# Reading a Nanobody Interface: a VHH on the Proteinase Inhibitor SMPI

## The starting design and how it sits

The target is proteinase inhibitor I36 SMPI from Streptomycetaceae; the chain shown may be one domain of it. The binder is a nanobody of 124 residues. Both chains are numbered sequentially from their first residue, so binder positions do not follow an antibody numbering scheme.

Target sequence: MRRRIVCALALTTSLLSAMASPGAFAGEATAASCVPGQVCFWAAPGFTGTPAATFELATTNANECVSLPDGVDALSFANRMDRYVTMYQSRECATEGDFSTYPGQGVFVPKVPYVVRAFQIWEKP

Starting nanobody sequence: DVQLVESGGGLVHPGGSLRLSCAASGRTFIIYVMGWFRQAPGKDREFVAAIFWEVSLPYYADSVQGRFTISRDNDKNSVYLQMNSLKPEDTAVYYCAASGLPVLSNRAERYDYWGRGTQVTVSS

Backbone model:
């Protein structure tokens, strides 16, 4: 019982979370700046630094192409909206360039398969 | 594993219509995305349309938007491609494709399962 309690305390202090351990927690902490209701874009892989662009569900029209700001080429992103999102290589959302559609519910992509330059969210099904 | 079988291809005049079917069998519970690619002679395989299985959300290449409609029937583990206003440029082998990942991509390498294809020919 004492050993289990000590292990449990060590395990509960692993709330401390050594889990805050470098890779995962650092990545999550960086991406944690992208809060529910947002879609966020970083100019570097791994959610490095401050997001280069952030968009709010409340002010983003569904079914409309949204170009990232001029000069922003995203290499990682997080979708914290409860909407499907299409990420486009084309700044005009053209399907001749690469695109992929991701579900909502907290999708985190630390290394995009192509540079993202625009997105479009979709109405709930 | 998952097997995909296409049907419904054929010869049609410009402006005509065809309906392609793709039946999935095997371990179909792993499918997240299902759709269609096509390959014309001498060209790379190109995305046509795909649909998220559970929520029936379809996505189309610009070249077919408004003319083609993808739909699914989960009870029959099938997807359909209704092709209207067909053009000679739509002539190709049409392949059914499926992915076990919850990402719908226009890149063929993102799809794990493929049918053998069905020929669609649009000619006078």
């Amino acid at each position: 019982m004492r050993r289990r309690i000590v292990c449990a305390l060590a395990l509960t202090t692993s709330l401390l979370s050594a889990m805050a351990s470098p890779g995962a927690f650092a990545g999550e902490a960086t991406a944690a700046s992208c809060v529910p209701g947002q879609v966020c874009f970083w100019a570097a892989p791994g959610f490095t630094g401050t997001p280069a662009a952030t968009f709010e569900l409340a002010t983003t029209n569904a079914n409309e192409c949204v170009s990232l700001p001029d000069g922003v080429d995203a290499l990682s992103f997080a979708n914290r909206m409860d909407r499907y999102v299409t990420m486009y290589q084309s700044r005009e959302c053209a399907t001749e360039g690469d695109f992929s559609t991701y579900p909502g519910q907290g999708v985190f992509v630390p290394k995009v398969p192509y540079v993202v330059r625009a997105f479009q969210i979709w109405e709930k099904p | 594993d998952v097997q995909l079988v296409e049907s419904g291809g054929g010869l049609v005049h410009p402006g005509g219509s065809l309906r392609l079917s793709c039946a999935a069998s095997g371990r179909t519970f792993i499918i997240y995305v299902m759709g269609w690619f096509r390959q014309a002679p001498g060209k790379d395989r190109e995305f046509v349309a795909a649909i998220f299985w559970e929520v029936s959300l379809p996505y189309y290449a610009d070249s077919v938007q408004g003319r083609f409609t993808i739909s699914r029937d989960n009870d029959k583990n099938s997807v359909y491609l209704q092709m209207n206003s067909l053009k000679p440029e739509d002539t190709a082998v049409y392949y059914c494709a499926a992915s076990g990942l919850p990402v719908l991509s226009n890149r063929a390498e993102r799809y794990d399962y493929w049918g053998r294809g069905t020929q669609v020919t649009v000619s006078s």

The structures are computer models, and the effects of mutations were likewise judged by computation on the modelled interface, not by experiment.

In the starting model, the nanobody uses CDR2, CDR3 and a little framework. From CDR2, F52 rests against target residues Y84 and T101, V55 against P125, L57 against Y84 and P125, and Y59 against T101 and W122. Framework residue F47 covers target F99, while D62 hydrogen-bonds to T95 through both its backbone and its side chain.

CDR3 runs beside the target strand F99–Y102. The backbones of L104 and N106 pair with those of target T101 and F99. The N106 side chain also hydrogen-bonds to the backbone of T95, G97 and F99. Around these, V103 lies on target Y102, S105 hydrogen-bonds to S100, R107 forms a salt bridge with D98, and R110 leans on P113.

## CDR2 and the facing stretch of CDR3

The first design carries F52→Y, in CDR2. It is predicted to be strongly deleterious, and the starting design remains the incumbent. F52 sits against target Y84 and T101; with tyrosine, the model no longer settles on a reliable placement, so no new contacts can be read. The mutation only adds a hydroxyl to the ring, and that polar group may be poorly accommodated where phenylalanine fits.

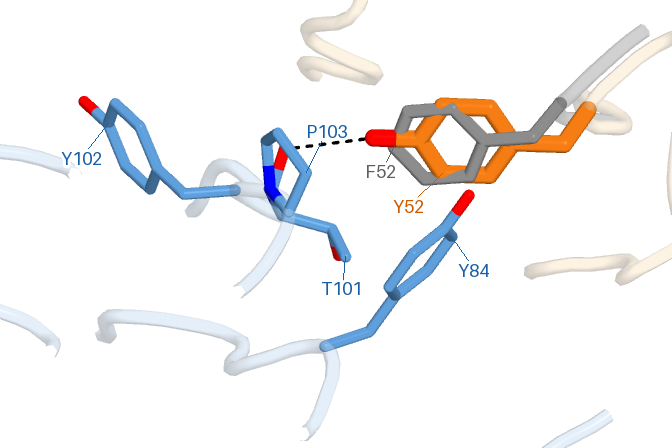
F52→Y beside target residues Y84, T101, Y102 and P103, with the old side chain gray, the new one orange and the target blue. These views use one predicted model apiece and draw its polar contacts as dashes; the text counts only contacts that most of the models share.

In CDR3, S105→G removes a side chain. The design is expected to be a weaker binder, by a clear but not extreme margin, and is not carried forward. S105 hydrogen-bonds to target S100, whereas G105 only grazes F99 and S100. New hydrogen bonds appear elsewhere, from binder Y59 to W122 and from R110 to S100 and Y102, but they do not rescue the prediction. Glycine cannot replace the lost hydroxyl, which probably contributes to the decline.

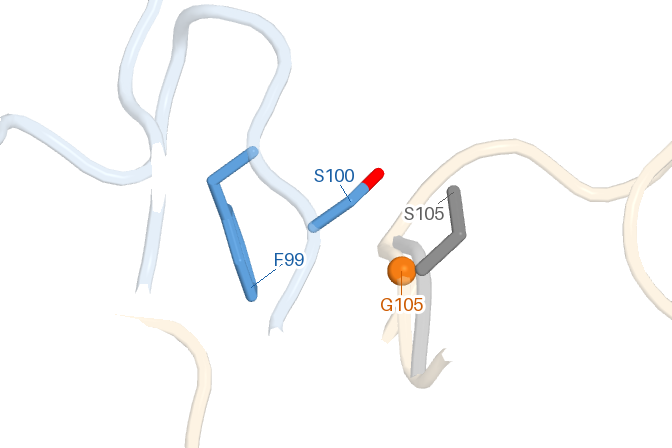
S105→G beside target residues F99 and S100.

V55→Y places a large aromatic residue in CDR2. This is expected to reduce affinity greatly, so the incumbent stands. The original valine makes a compact contact with target P125. The tyrosine model gives no dependable binding arrangement, and its contacts are therefore unknown. Sheer size is a likely problem: the new side chain is much larger than the one it replaces.

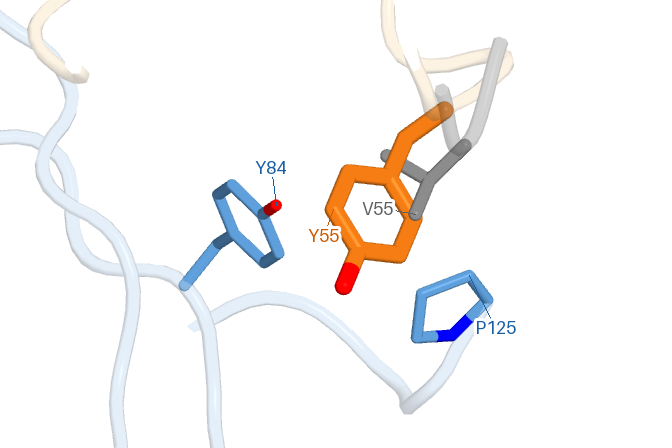
V55→Y beside target residues Y84 and P125.

L104→H changes a residue whose listed contact is made by backbone alone, a hydrogen bond with the backbone of target T101. The mutation is predicted to be highly deleterious and is dropped. Any side chain could in principle keep that backbone pairing, yet the histidine design has no trustworthy pose. Exchanging an aliphatic side chain for a polar one may disfavor the local arrangement that the pairing needs.

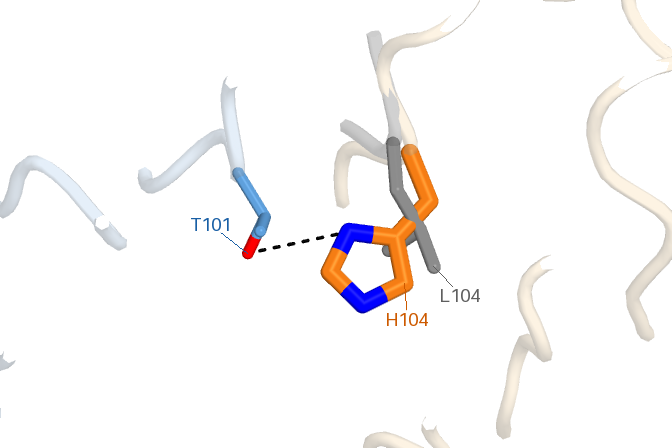
L104→H beside target residue T101.

## The CDR3 loop from its base to its far side

P102→N lies near the start of the CDR3 contact region. It is predicted to be strongly beneficial, and the N102 design becomes the incumbent. The direct contacts offer little explanation: P102 lightly brushes target T101 and P103, and N102 merely brushes P103. A polar side chain may simply suit this sparsely contacted position better than a hydrophobic one.

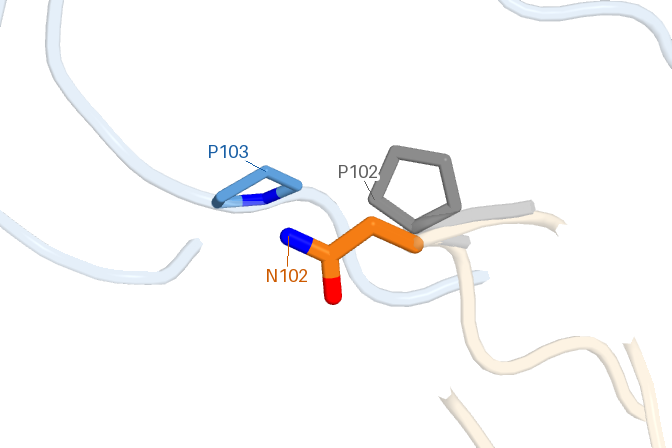
P102→N beside target residue P103.

Y111→L tests a CDR3 residue with no lasting contact to the target. The design is expected to be a much weaker binder, and N102 with the original Y111 is retained. Leucine makes no steady target contact either, so the interface does not account for the size of the loss. What disappears is an aromatic ring, which may matter for the loop's own shape.

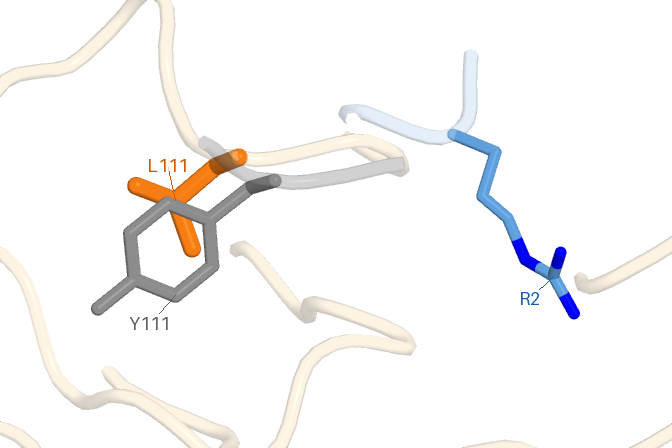
Y111→L, shown with target residue R2.

L104→F returns to the backbone-paired position, this time with an aromatic side chain. It is predicted to be severely deleterious, leaving the incumbent unchanged. L104 shares a backbone hydrogen bond with target T101; the phenylalanine variant yields no pose firm enough to show whether that bond survives. The ring's extra bulk is a plausible cause.

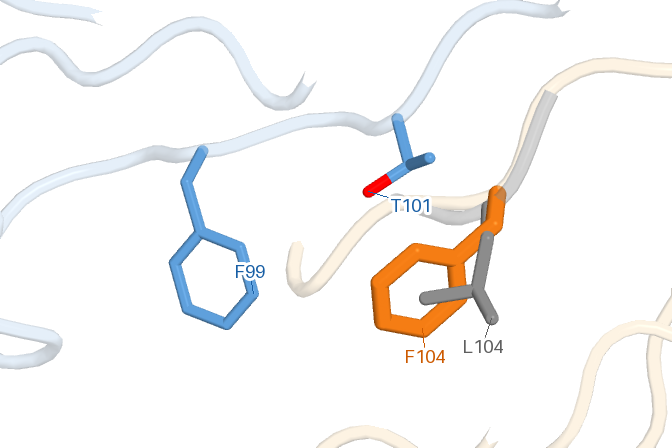
L104→F beside target residues F99 and T101.

Y111→W exchanges one aromatic residue for another. The mutation is predicted to be neutral, and since it brings no gain, Y111 is kept. Neither side chain holds a steady contact with the target. Tryptophan does preserve aromatic character, which may be why it is tolerated here when leucine is not.

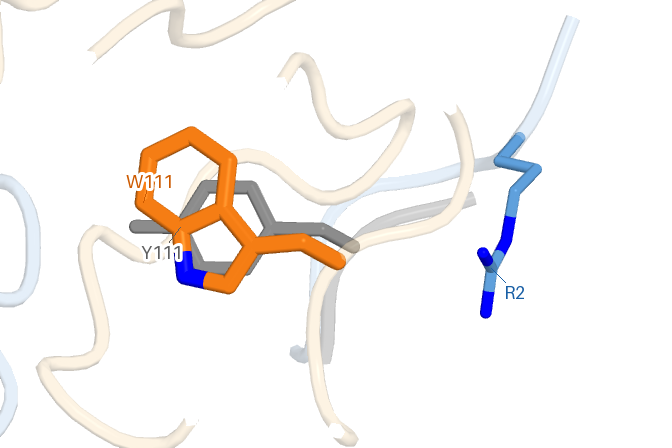
Y111→W, shown with target residue R2.

N106→Y alters a residue at the center of the CDR3 contact. It is expected to weaken binding drastically and is rejected. In the incumbent, the N106 side chain hydrogen-bonds to the backbone of target G97 and F99 and lies against D98 and F99, while its own backbone pairs with F99. No reliable pose emerges for Y106. Tyrosine is far bulkier and lacks asparagine's amide, so it is unlikely to reproduce this compact set of polar contacts.

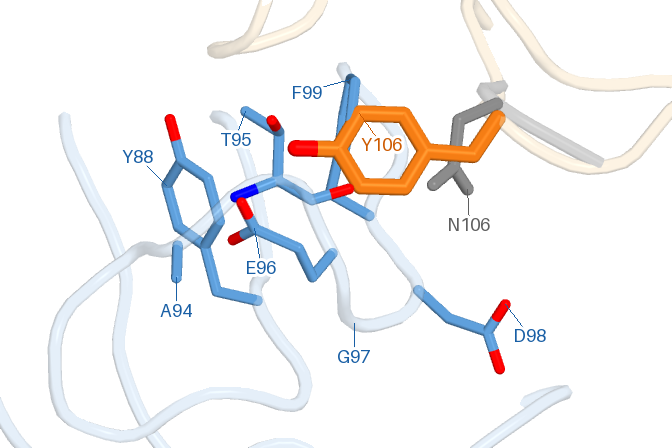
N106→Y laid onto the earlier design's pose, beside target residues Y88, A94, T95, E96, G97, D98 and F99.

S105→W puts the largest natural side chain where a small one sits. A large loss of affinity is predicted, and S105 stays. The serine's hydrogen bond to target S100 cannot be traced in the new design, because its modelled placement is too uncertain. Tryptophan's bulk is the simplest suspect at a position so close to the target strand.

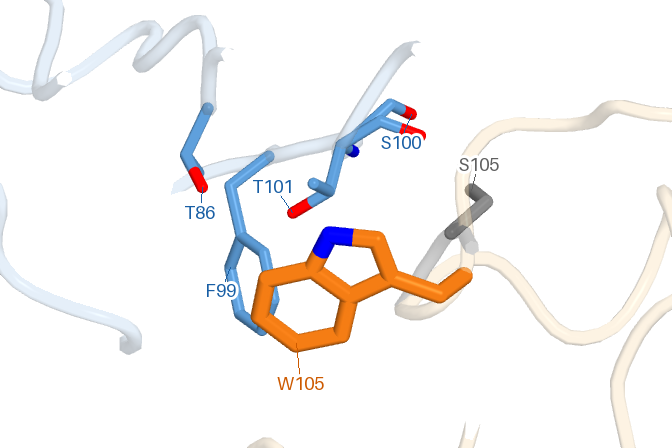
S105→W laid onto the earlier design's pose, beside target residues T86, F99, S100 and T101.

Y111→D replaces the aromatic ring with a negative charge. The design is predicted to be a far weaker binder, and the incumbent persists. Y111 had no steady target contact to lose, and the aspartate model lacks a dependable pose, so the contacts cannot explain the result. Loss of the ring remains a reasonable inference, consistent with the tolerated tryptophan and the poorly tolerated leucine.

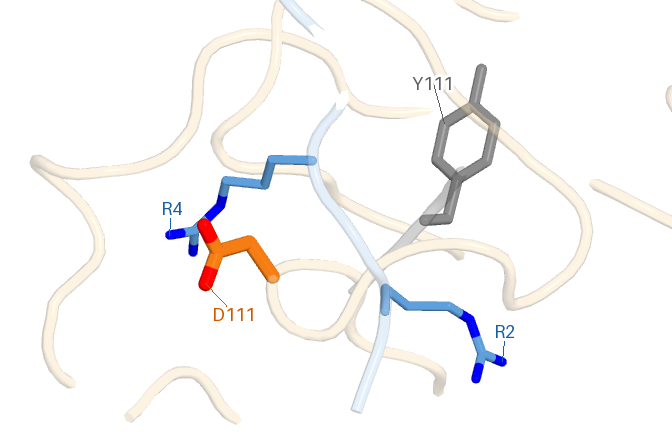
Y111→D laid onto the earlier design's pose, with target residues R2 and R4.

S105→D keeps a fairly small, polar side chain but adds a negative charge. It is predicted to be deleterious, to a plain rather than drastic degree, and is not adopted. D105 retains the hydrogen bond to target S100. Nearby, however, binder R107 gives up its salt bridge with target D98 and moves against P113 instead. The new charge may compete with D98 for the arginine.

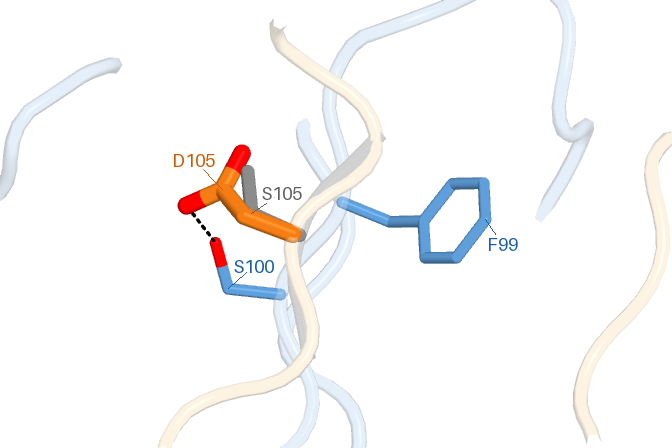
S105→D beside target residues F99 and S100.

## The strand-facing edge of CDR3

L104→I exchanges one aliphatic side chain for another of the same size. The mutation is predicted to be beneficial, a clear gain, and the design carrying N102 and I104 is now the incumbent. The backbone hydrogen bond with target T101 is unchanged. Elsewhere, binder Y59 gains contact with T95, and the N106 side chain hydrogen-bonds to D98 rather than to the backbone of G97. Isoleucine's branching close to the backbone tends to favor extended conformations, which may help this strand-like pairing.

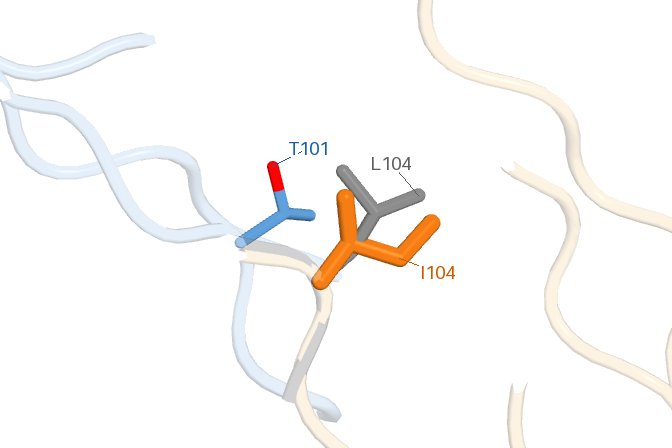
L104→I beside target residue T101.

N102→L gives position 102 a hydrophobic side chain. It is expected to reduce affinity severely, so N102 remains. Here the local contact actually grows: N102 only skims target Y84, T101 and P103, while L102 settles against P103. Yet binder L57 loses P125, Y59 loses T95, and N106 trades its hydrogen bond to D98 for one to the backbone of G97. The added greasy contact appears not to repay the wider rearrangement.

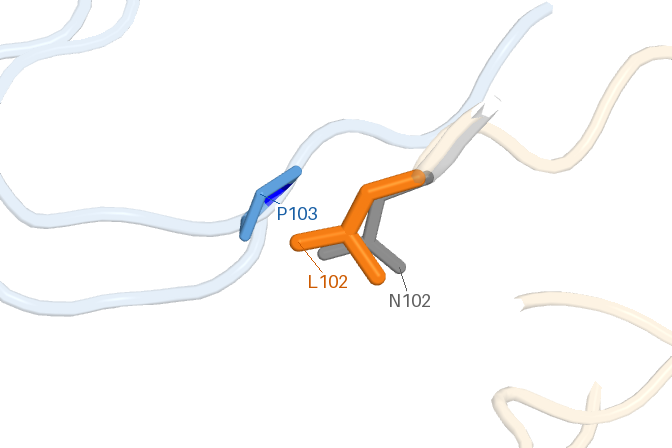
N102→L with the old binder laid onto the new pose, beside target residue P103.

## The CDR2 patch around Y84

L57→W enlarges a CDR2 side chain that lies against target Y84 and P125. It is predicted to be markedly deleterious, and L57 is kept. W57 reaches those two residues and also T101 and W122, and binder N106 regains a hydrogen bond to the backbone of G97. More contact therefore does not mean stronger predicted binding; the larger side chain may fit at a cost that the contacts do not reveal.

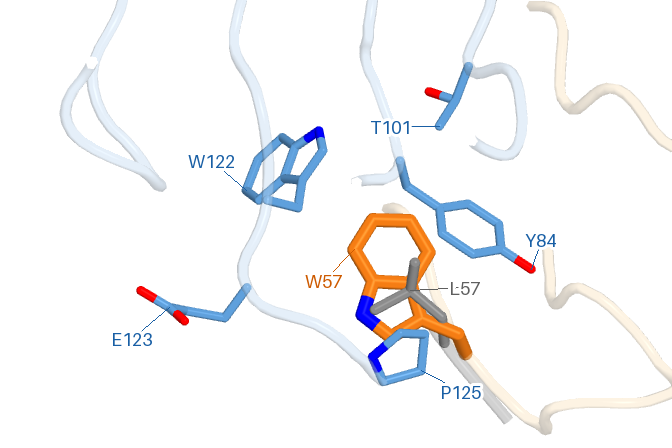
L57→W beside target residues Y84, T101, W122, E123 and P125.

F52→I trades the CDR2 ring for a smaller aliphatic side chain. The result is expected to be a much weaker binder, and the incumbent holds. F52 touches both target Y84 and T101, but I52 reaches only Y84. Binder L57 also loses P125, while N106 swaps its hydrogen bond to D98 for one to the backbone of G97. Isoleucine probably fills less of the space that the flat ring covers.

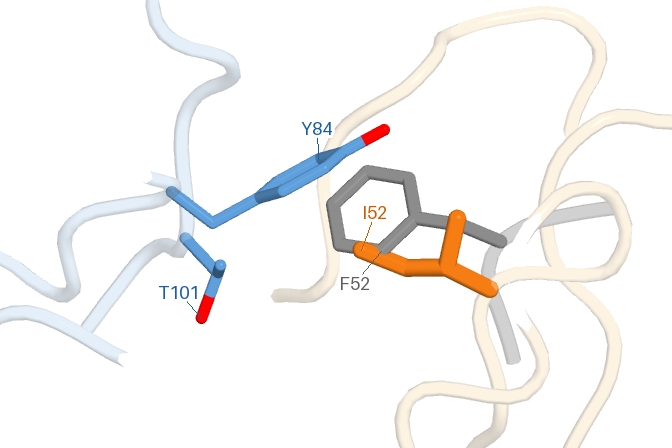
F52→I beside target residues Y84 and T101.

## The finished interface

The overall best is the starting design with P102→N/L104→I, and it is predicted to bind far more strongly than the start.

Final nanobody sequence: DVQLVESGGGLVHPGGSLRLSCAASGRTFIIYVMGWFRQAPGKDREFVAAIFWEVSLPYYADSVQGRFTISRDNDKNSVYLQMNSLKPEDTAVYYCAASGLNVISNRAERYDYWGRGTQVTVSS

In its model, Y59 reaches a broader set of target residues, T86, Y88, T95, F99 and W122, and hydrogen-bonds to Y88. V55 now touches Y84 as well as P125. N106 hydrogen-bonds to D98 and to the backbone of F99, and the salt bridge between R107 and D98 remains.

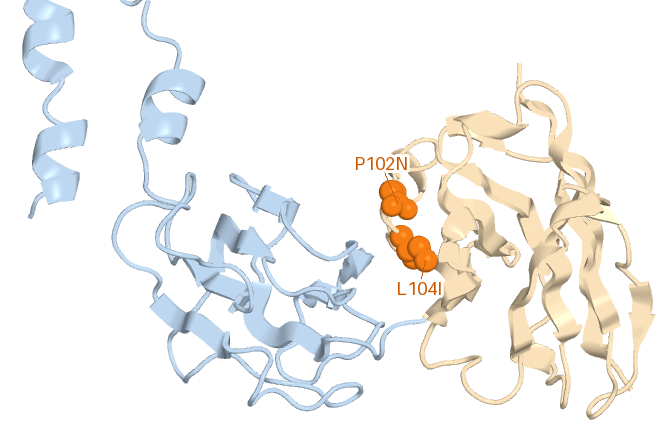
The whole final complex, with the target pale blue, the binder pale orange and the side chains changed from the start as orange spheres.

## What this target wants from a binder

The predictions favor a snug hydrophobic CDR2 surface against target Y84, T101 and P125. Position 52 wants phenylalanine: neither an added hydroxyl nor a smaller aliphatic side chain is favored. Valine at 55 and leucine at 57 are preferred to the large aromatics tried there, even when the aromatic gains contacts.

Along the target strand, CDR3 wants backbone pairing with F99 and T101. Position 104 favors an aliphatic residue, isoleucine above leucine, and disfavors histidine and phenylalanine. Position 105 favors serine over glycine, aspartate and tryptophan, though its hydrogen bond to S100 is not among the final design's main contacts, so its exact role is unsettled. Asparagine at 106 suits the polar turn around G97 and D98, where tyrosine does not.

Two preferences rest on weaker explanations. Position 102 favors asparagine over proline or leucine, and position 111 favors an aromatic residue, although neither makes substantial contact with the target. D62 facing T95 and R107 facing D98 look well matched in polarity and charge, but neither was varied. The broad caution is to avoid bulk added for its own sake, and to avoid new charge beside the R107–D98 pair.